Designing a nanobody against a ribonuclease P protein

The target is the ribonuclease P protein component of a Planctomycetota bacterium.

Target sequence: MHEYVADNKLRKEEKLLTRAQFDVVFKGGRSAGNKRLVVHCIENQLGHPRLGLVVSTRFGNAVERNRFKRRIREVFRTHKSDIGSHDVVVLPSKRPESRTSTFDELGESLMKLIQKLASSDVQPT

Starting nanobody, numbered sequentially rather than by an antibody scheme: QVQLVESGGGLVQAGGSLRLSCAASGFTVSNHLMYWYRQAPGKEREWVAAIFYFGGGTEYADSVKGRFTISRDNAKNTVYLQMNSLKPEDTAVYYCYVYLGSEYWGQGTQVTVSA

Predicted structure:
């Protein structure tokens, strides 16, 4: 087993791979969104983050879907220490801004949503 | 088992008001992003409103902004859509929606706005 090293690569152990792993996040976690993204998040016990991506064919063609995935993976890879020990599933919002936003806007949206969801002291009132 | 049940639809005159309810079970509403959609006869289902995880606020389609308000009652595990200043073009079946690995829709509630 490779020792976890905080670097800018997306390693196999940093991916959600199975339906069961995704279901744990969707059913047991919390979700938030803005005009660009929807994020589901749950704490894990791994000492490092994991990323799952769900991009339906309704979002766009294969080129468009792969560009969205690549941009989210890049933000994830460069912010692992800020994400911490959480499993995160990211989806584009149904709003046009999920397709029309710049890379910087998308990254800011992602990290803001993750920060809100990862805080253990944030409760609905 | 995830279930969404809408209620509160009906027949109303233009300019009137209605409040729709979406009672949820099988998950905690306050933890999740929740939506209202509507579908008029012969049209595709369209987004109307969203309520984000607490602290994220709300969003509305331009056609309803200023007239409709989405809200949540966490104790009742219920999402609401307050509809004011109703117009005939608001006539549709209204659906509550959540994504939890699959799409979950309620059965819908009919809103009919007469001139």
């Amino acid at each position: 087993m490779h020792e976890y090293v905080a670097d800018n690569k997306l390693r196999k152990e940093e991916k959600l791979l199975t339906r069961a792993q995704f279901d744990v996040v969707f059913k047991g976690g919390r979700s938030a969104g803005n005009k660009r993204l929807v994020v589901h998040c749950i704490e894990n016990q791994l000492g490092h983050p994991r990323l799952g991506l769900v991009v339906s064919t309704r979002f766009g063609n294969a080129v468009e879907r792969n560009r969205f995935k690549r941009r989210i993976r890049e933000v994830f890879r460069t912010h692992k220490s800020d994400i911490g020990s959480h499993d995160v599933v990211v989806l584009p919002s149904k709003r046009p801004e999920s397709r029309t936003s710049t890379f910087d806007e998308l990254g800011e949206s992602l990290m803001k949503l993750i920060q809100k969801l990862a805080s253990s002291d944030v409760q609905p009132t | 088992q995830v279930q969404l049940v809408e209620s509160g639809g009906g027949l109303v005159q233009a300019g009137g008001s209605l409040r729709l309810s979406c009672a949820a079970s099988g998950f905690t509403v306050s933890n999740h992003l929740m939506y209202w959609y509507r579908q008029a006869p012969g049209k595709e289902r369209e987004w109307v409103a969203a309520i984000f995880y607490f602290g994220g606020g709300t969003e509305y389609a331009d056609s309803v902004k200023g007239r409709f308000t989405i809200s949540r009652d966490n104790a009742k595990n219920t999402v609401y859509l307050q509809m004011n200043s109703l117009k005939p073009e608001d006539t549709a079946v209204y659906y509550c929606y959540v994504y939890l690995g699959s799409e979950y829709w309620g059965q819908g509630t009919q809103v009919t706005v007469s001139a």

Every structure and every effect on binding described here is a computed prediction, not a measurement.

1. The first variant carries Y53K, in CDR2 of the starting design, which serves as the parent. Binder Tyr53 rests against Ala32 and Leu117 of the target. Checked in silico, Y53K looks like a major downgrade in binding. The variant cannot be placed reliably on the target. A flexible, charged lysine is probably a poor substitute for a broad ring on this nonpolar patch.

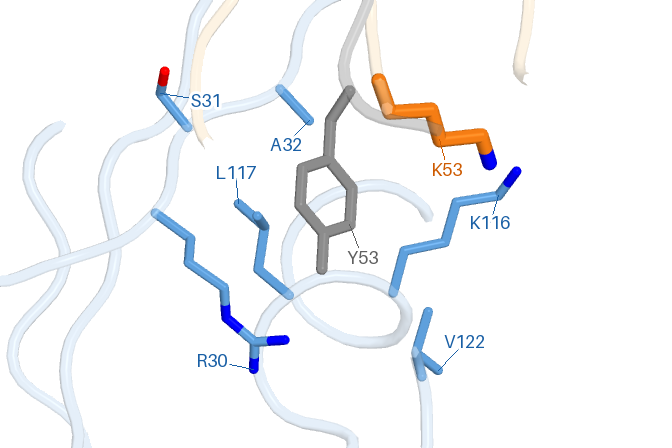
Y53K laid onto the parent's pose near target Ala32 and Leu117, with the old side chain gray, the new one orange and target residues blue. Each close-up shows one of several predicted models, with close polar atoms joined by dashes; a bond that most other predictions lack is treated as absent in the text.

2. E59Q removes the charge from CDR2 residue Glu59, which forms a salt bridge with target Arg95. Scoring E59Q suggests poorer binding, and the binding geometry becomes uncertain. Glutamine keeps the shape of glutamate, so the missing negative charge is the likely cause.

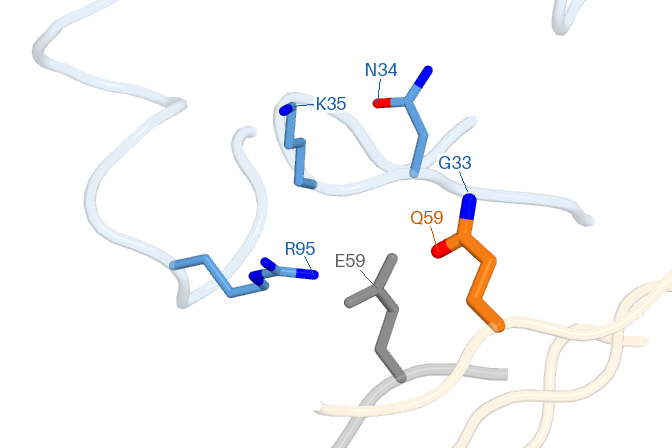
E59Q with target Asn34, Lys35 and Arg95.

3. Y53L puts an aliphatic side chain in place of the tyrosine that meets target Ala32 and Leu117. The predicted verdict on binding is unfavorable, and no dependable pose emerges. Leucine costs less than lysine, which suggests that nonpolar character helps here but cannot replace the reach, flat face or hydroxyl of tyrosine.

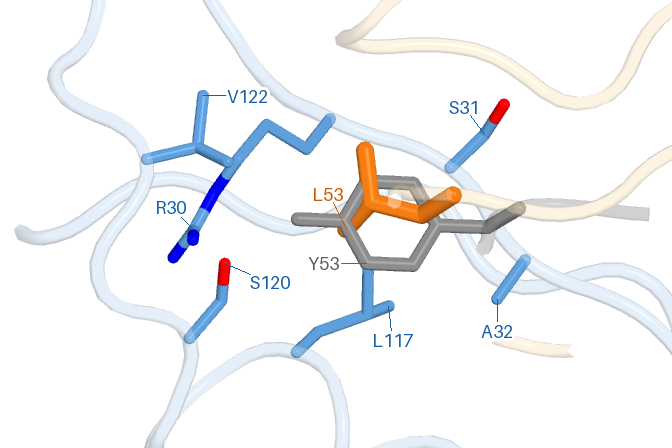
Y53L with target Arg30, Ala32 and Leu117.

4. G101L adds a side chain to CDR3 at Gly101, which only grazes target Phe26. With G101L present, predicted binding appears greatly diminished. The complex is too uncertain to read contacts from, but the loop may need a backbone shape that glycine adopts more easily than other residues.

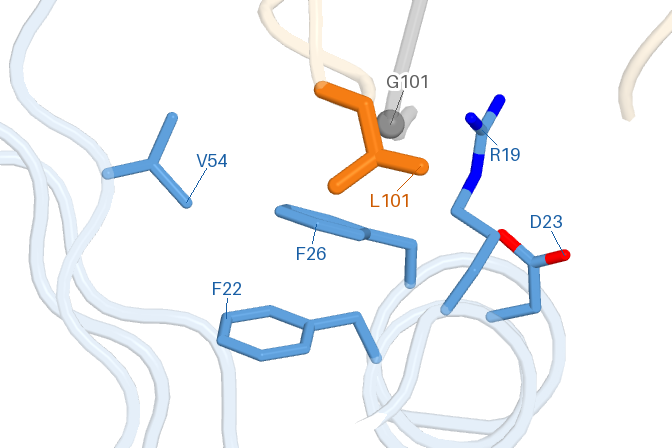
G101L with target Arg19, Phe22 and Phe26.

5. This variant combines F52Y in CDR2 with G101S in CDR3. Binder Phe52 lies against target Gly33, while Gly101 brushes target Phe26. The double mutant should bind less avidly than the parent, and its placement is unresolved. Either the added hydroxyl or the loss of glycine could be responsible.

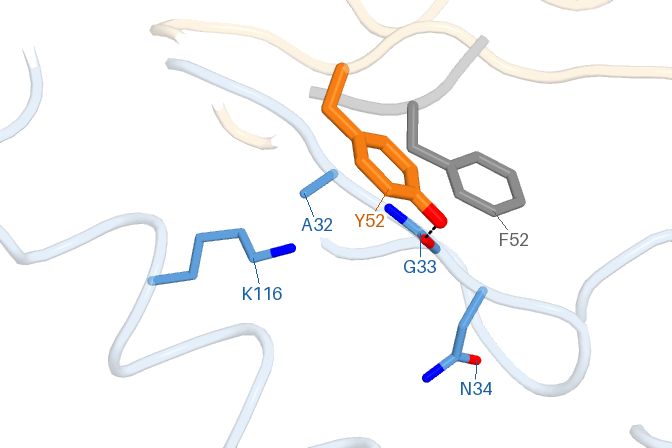
F52Y with target Ala32, Gly33 and Asn34.

6. F52A trims the ring that lies on target Gly33 to a methyl group. Checked in silico, it looks like a major upgrade in binding. Ala52 now touches target Ala32, and binder Tyr53 gains a main-chain hydrogen bond with the backbone of target Ser31. Binder Tyr37 and Phe54 lose their contacts with target Lys94 and Pro124, respectively. The ring probably kept CDR2 from settling against the target's strand. This variant becomes the parent.

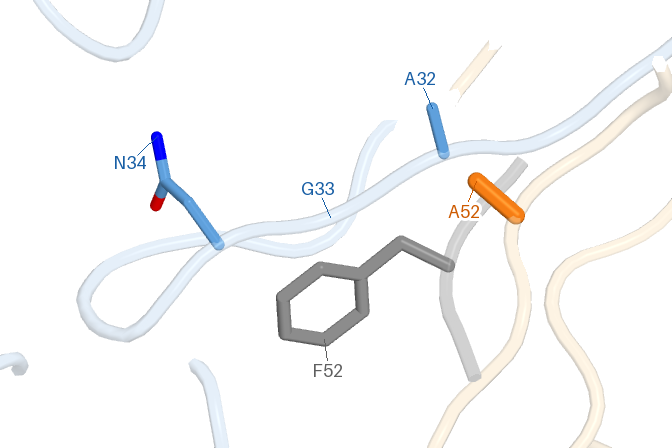
F52A with target Ala32, Gly33 and Asn34.

7. L33F enlarges Leu33 in CDR1, which hydrogen-bonds through its backbone to target Ser31 and nestles against Ser31, Ala32 and Val38. Scoring L33F suggests poorer binding. Phe33 keeps those contacts and reaches target Gly33, while binder Phe54 and Glu59 pick up target Lys116 and Asn34. However, Ala52 leaves target Ala32, and Tyr53 loses both its backbone bond to Ser31 and its contact with Lys116. The larger ring seems to dislodge the neighboring CDR2.

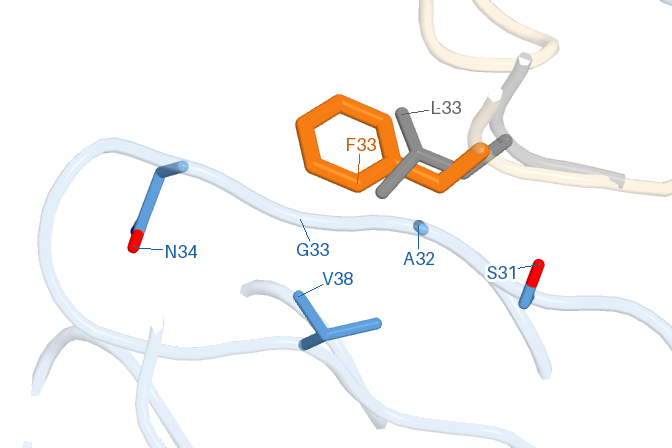
L33F with target Ser31, Ala32, Gly33 and Val38.

8. Y99F and E103D both fall in CDR3. Binder Tyr99 sits against target Phe26 and Leu91, and Glu103 pairs with target Lys94. The predicted verdict on the pair is neutral, so the parent stays. Phe99 keeps both neighbors, adds target Val54 and hydrogen-bonds through its backbone to target His40. Asp103 retains the salt bridge. Preserving the ring and the charge seems to be sufficient.

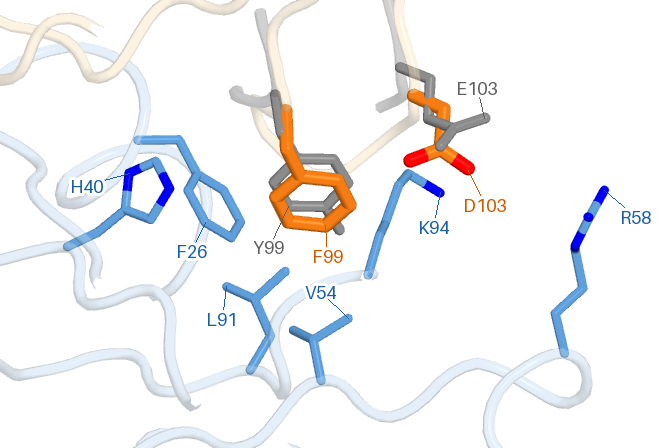
Y99F and E103D with target Phe26, His40, Val54, Leu91 and Lys94.

9. Y104L changes CDR3 residue Tyr104, which has no lasting contact with the target. With Y104L present, predicted binding appears unaffected, and the substitution is not kept. Leucine likewise finds no steady partner, so this side chain probably contributes little. Binder Asn31 stops leaning on target Arg30, at no evident cost.

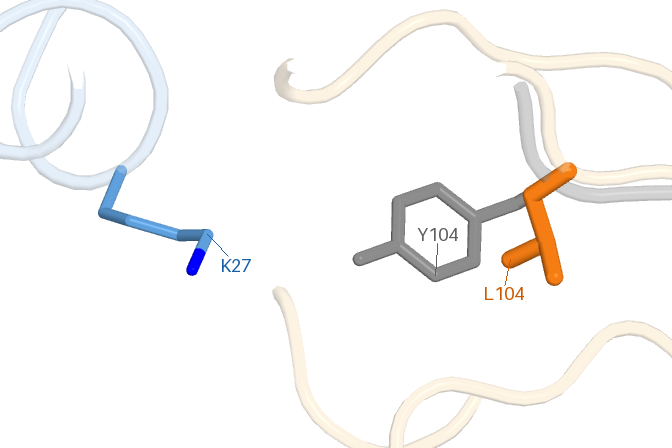
Y104L with target Lys27.

10. Y99K replaces the ring that meets target Phe26 and Leu91 with a charged chain. The mutant should bind far less avidly than the parent, and it has no well-defined pose. Since the variant containing Phe99 holds up, losing the hydroxyl is unlikely to be the problem. More plausibly, the hydrophobic patch needs a ring and resists burying a charge.

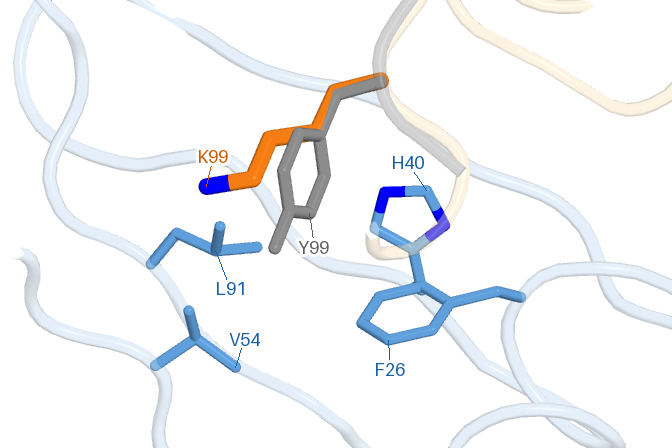
Y99K laid onto the parent's pose, with target Phe26, His40, Val54 and Leu91.

11. Y35T shortens Tyr35, at the end of CDR1, which makes only glancing contact with target Val38. Checked in silico, it looks like an upgrade in binding. Thr35 has no steady target contact of its own, but binder Leu33 gains target Gly33 and framework Tyr37 regains target Lys94. The benefit is probably indirect, with less bulk letting nearby residues sit closer. Y35T joins F52A in the parent.

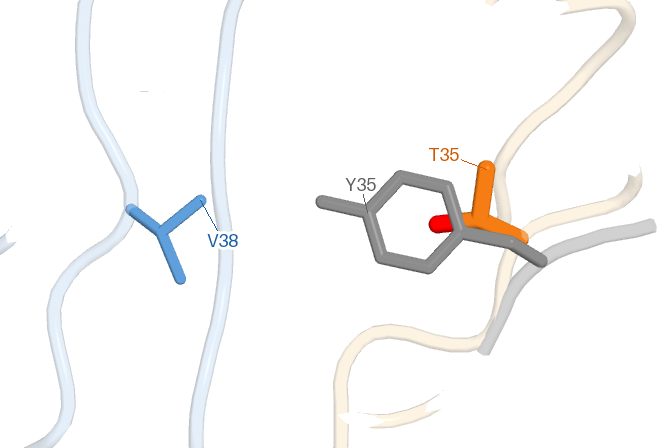
Y35T with target Val38.

12. A52Q and F54Y are made together in CDR2. Binder Ala52 touches target Ala32, whereas Phe54 has no consistent partner. Scoring the pair suggests better binding. Gln52 keeps the Ala32 contact and hydrogen-bonds to the backbone of target Gly33, and Tyr54 settles on target Val122. Binder Leu33 loses its packing against Ser31. Either new interaction could explain the gain, and both substitutions enter the parent.

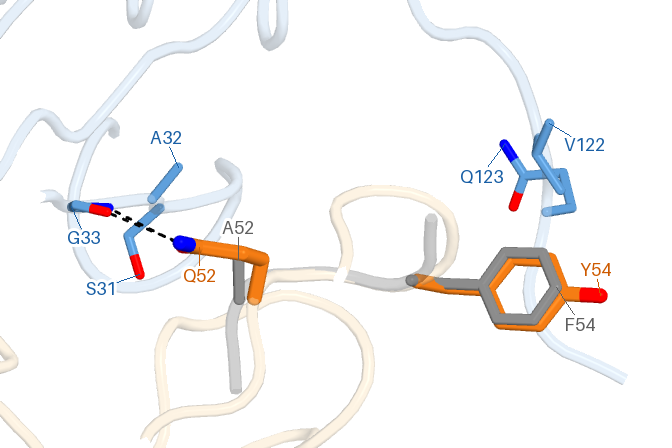
A52Q and F54Y with target Ala32, Gly33 and Val122.

13. L33A shrinks the leucine that contacts target Ala32 and Val38 and makes backbone hydrogen bonds to Ser31. The predicted verdict on binding is strongly unfavorable. Ala33 keeps the hydrogen bonds and the Ala32 contact but falls short of Val38, probably leaving a gap. With phenylalanine also faring poorly, the site seems to call for a medium-sized hydrophobic side chain.

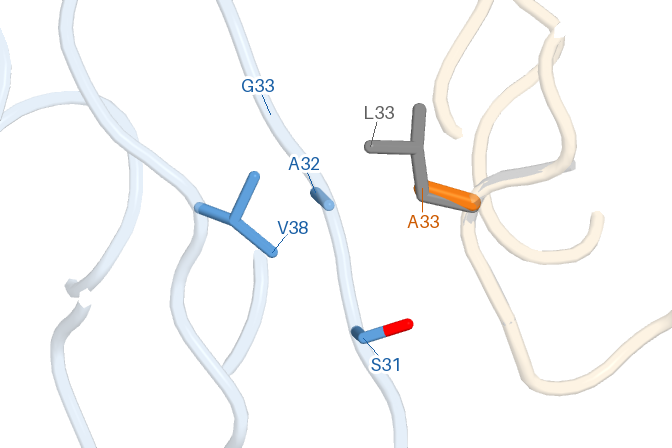
L33A with target Ser31, Ala32 and Val38.

14. Y99F is now made alone. In this parent, Tyr99 contacts target Phe26 and Leu91, and its backbone hydrogen-bonds to target His40. With Y99F present, predicted binding appears unaffected, and tyrosine is retained. Phe99 preserves all of this and adds target Val54. The hydroxyl therefore seems dispensable as long as the ring remains.

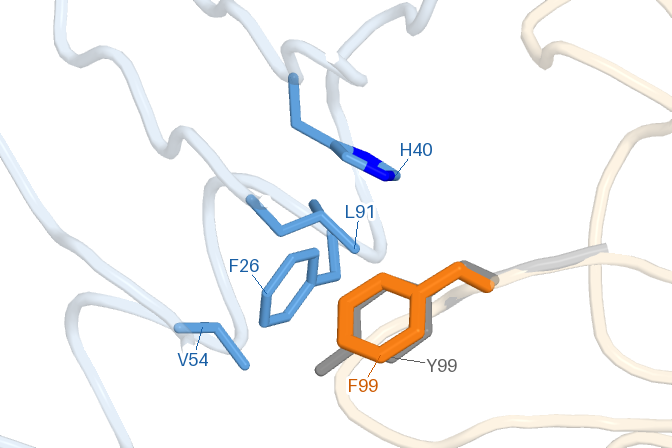
Y99F with target Phe26, His40, Val54 and Leu91.

15. L100Q puts a polar side chain at CDR3 residue Leu100, which skims target Phe26 and His40. The mutant should bind about as avidly as the parent and is not carried forward. Gln100 hydrogen-bonds to the backbone of Phe26 and binder Tyr53 to target Ser120, but Tyr99 loses its bond to His40. These changes may simply offset each other.

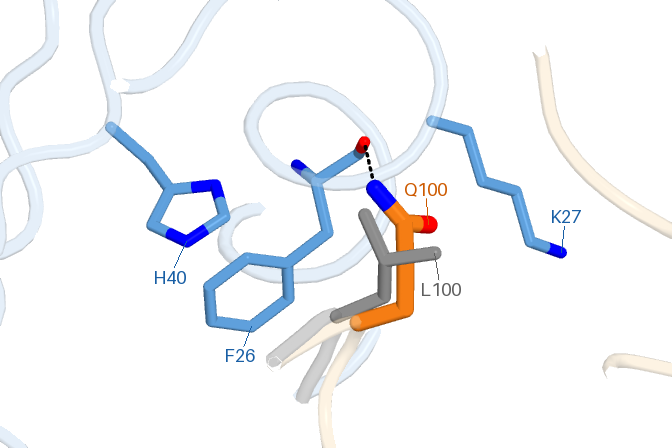
L100Q with target Phe26, Lys27 and His40.

16. Q52H replaces the glutamine that touches target Ala32 and hydrogen-bonds to the backbone of Gly33. Checked in silico, it looks like a downgrade in binding. His52 keeps both interactions and also presses on Gly33, so the contacts alone do not explain the loss. As with the original phenylalanine, a rigid ring may fit awkwardly so close to the target's strand.

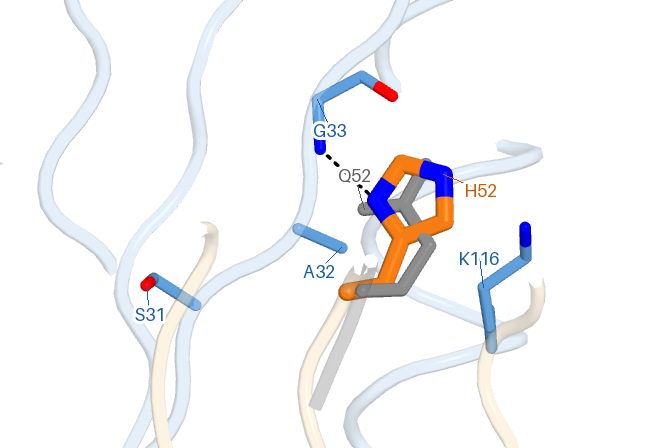
Q52H with target Ser31, Ala32 and Gly33.

17. G56N gives a side chain to CDR2 residue Gly56, which is only marginally in contact with target Lys116. Scoring G56N suggests essentially unchanged binding, and the parent stands. Asn56 makes no persistent contact, although binder Tyr54 now reaches Lys116. Position 56 probably lies at the rim of the interface, where asparagine has room.

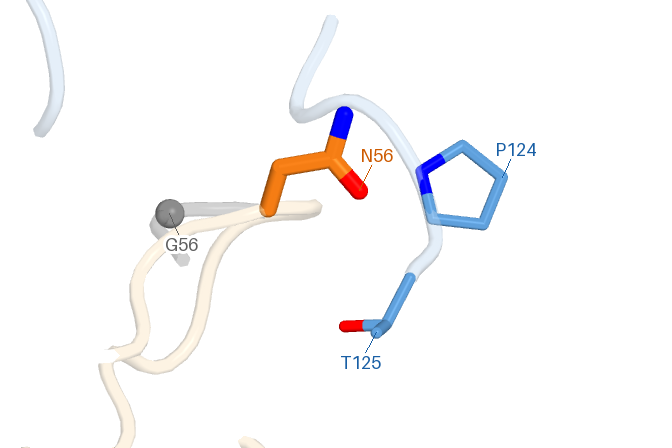
G56N with target Pro124 and Thr125, the parent binder laid onto the variant's pose.

18. G101W places the largest side chain where Gly101 just reaches target Phe26. The predicted verdict on binding is unfavorable. Yet Trp101 spreads across target Arg19, Phe22 and Phe26, binder Leu33 regains its packing on Ser31, and Tyr53 hydrogen-bonds to Ser120. These gains do not account for the outcome. Every variant lacking Gly101 fares worse, which hints at a cost in loop conformation that extra contacts cannot repay.

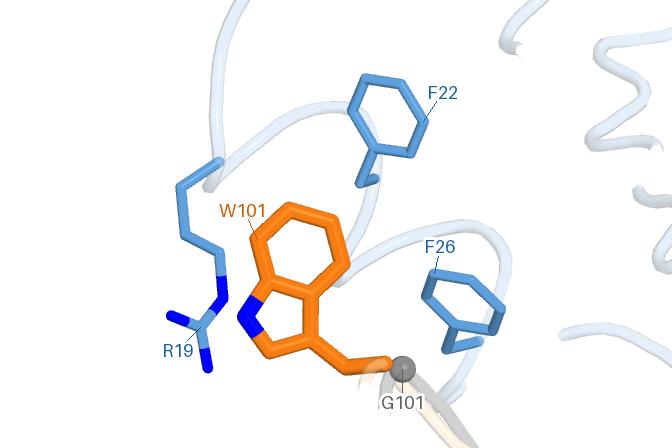
G101W with target Arg19, Phe22 and Phe26.

19. H32N in CDR1 is combined with Q52W in CDR2. Binder His32 lies against target Arg30 and hydrogen-bonds to Ser31, while Gln52 touches target Ala32 and bonds to the Gly33 backbone. With both substitutions present, predicted binding appears greatly diminished. Asn32 keeps only the Ser31 bond, and Trp52 only the Ala32 contact. Binder Glu59 gains target Asn34 and the Lys35 backbone, but framework Trp105 loses target Lys94. The result fits the poor showing of rings at position 52, although the lost Arg30 contact could matter as well.

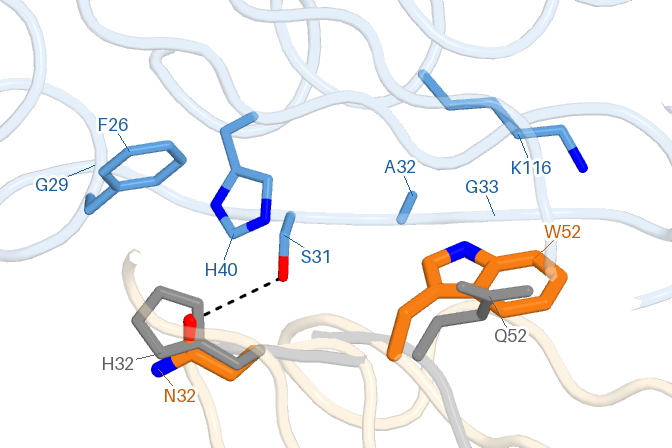
H32N and Q52W with target Ser31, Ala32 and Gly33.

The best design overall is variant 12, which is predicted to bind far better than the starting nanobody, with a confidently modelled interface. It differs from the start by Y35T, F52Q (reached by way of alanine) and F54Y.

Final sequence: QVQLVESGGGLVQAGGSLRLSCAASGFTVSNHLMTWYRQAPGKEREWVAAIQYYGGGTEYADSVKGRFTISRDNAKNTVYLQMNSLKPEDTAVYYCYVYLGSEYWGQGTQVTVSA

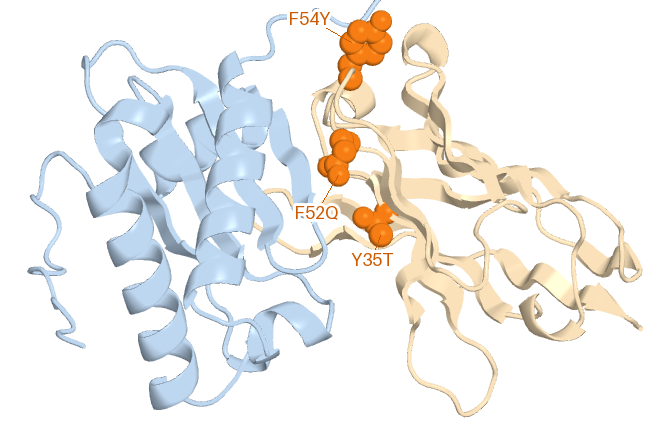
The final complex, with the target pale blue, the binder pale orange and the side chains that differ from the start as orange spheres.

The predictions favor a binder that fits closely along the target's strand from Arg30 to Gly33. Binder Asn31, Leu33 and Tyr53 pair their backbones with target Ser31, and His32 adds a hydrogen bond there while resting on Arg30. Position 33 does best with leucine, long enough to reach target Val38 without crowding CDR2. Position 53 does best with tyrosine, which spans the strand and the helix bearing target Lys116 and Leu117. Position 52 suits alanine or glutamine, the latter adopted together with Tyr54, and position 35 does better with threonine than with tyrosine.

Beyond the strand, the predictions favor an aromatic ring at binder position 99, either tyrosine or phenylalanine, against target Phe26 and Leu91, with glycine nearby at 101. The target's basic residues are met by acidic ones: binder Glu59 pairs with Arg95, and Glu103 with Arg58 and Lys94, where aspartate also seems tolerated. Binder Trp47 lies against Arg95, and Tyr97 and Trp105 against Lys94. The substitutions tried at 56, 100 and 104 make little predicted difference.

The changes to avoid, on these predictions, are lysine at 53 or 99, a ring at 52, a much smaller or larger residue at 33, loss of the charge at 59 and replacement of Gly101. Added contacts do not by themselves improve predicted binding here, and the largest gain comes from removing bulk beside the target's strand.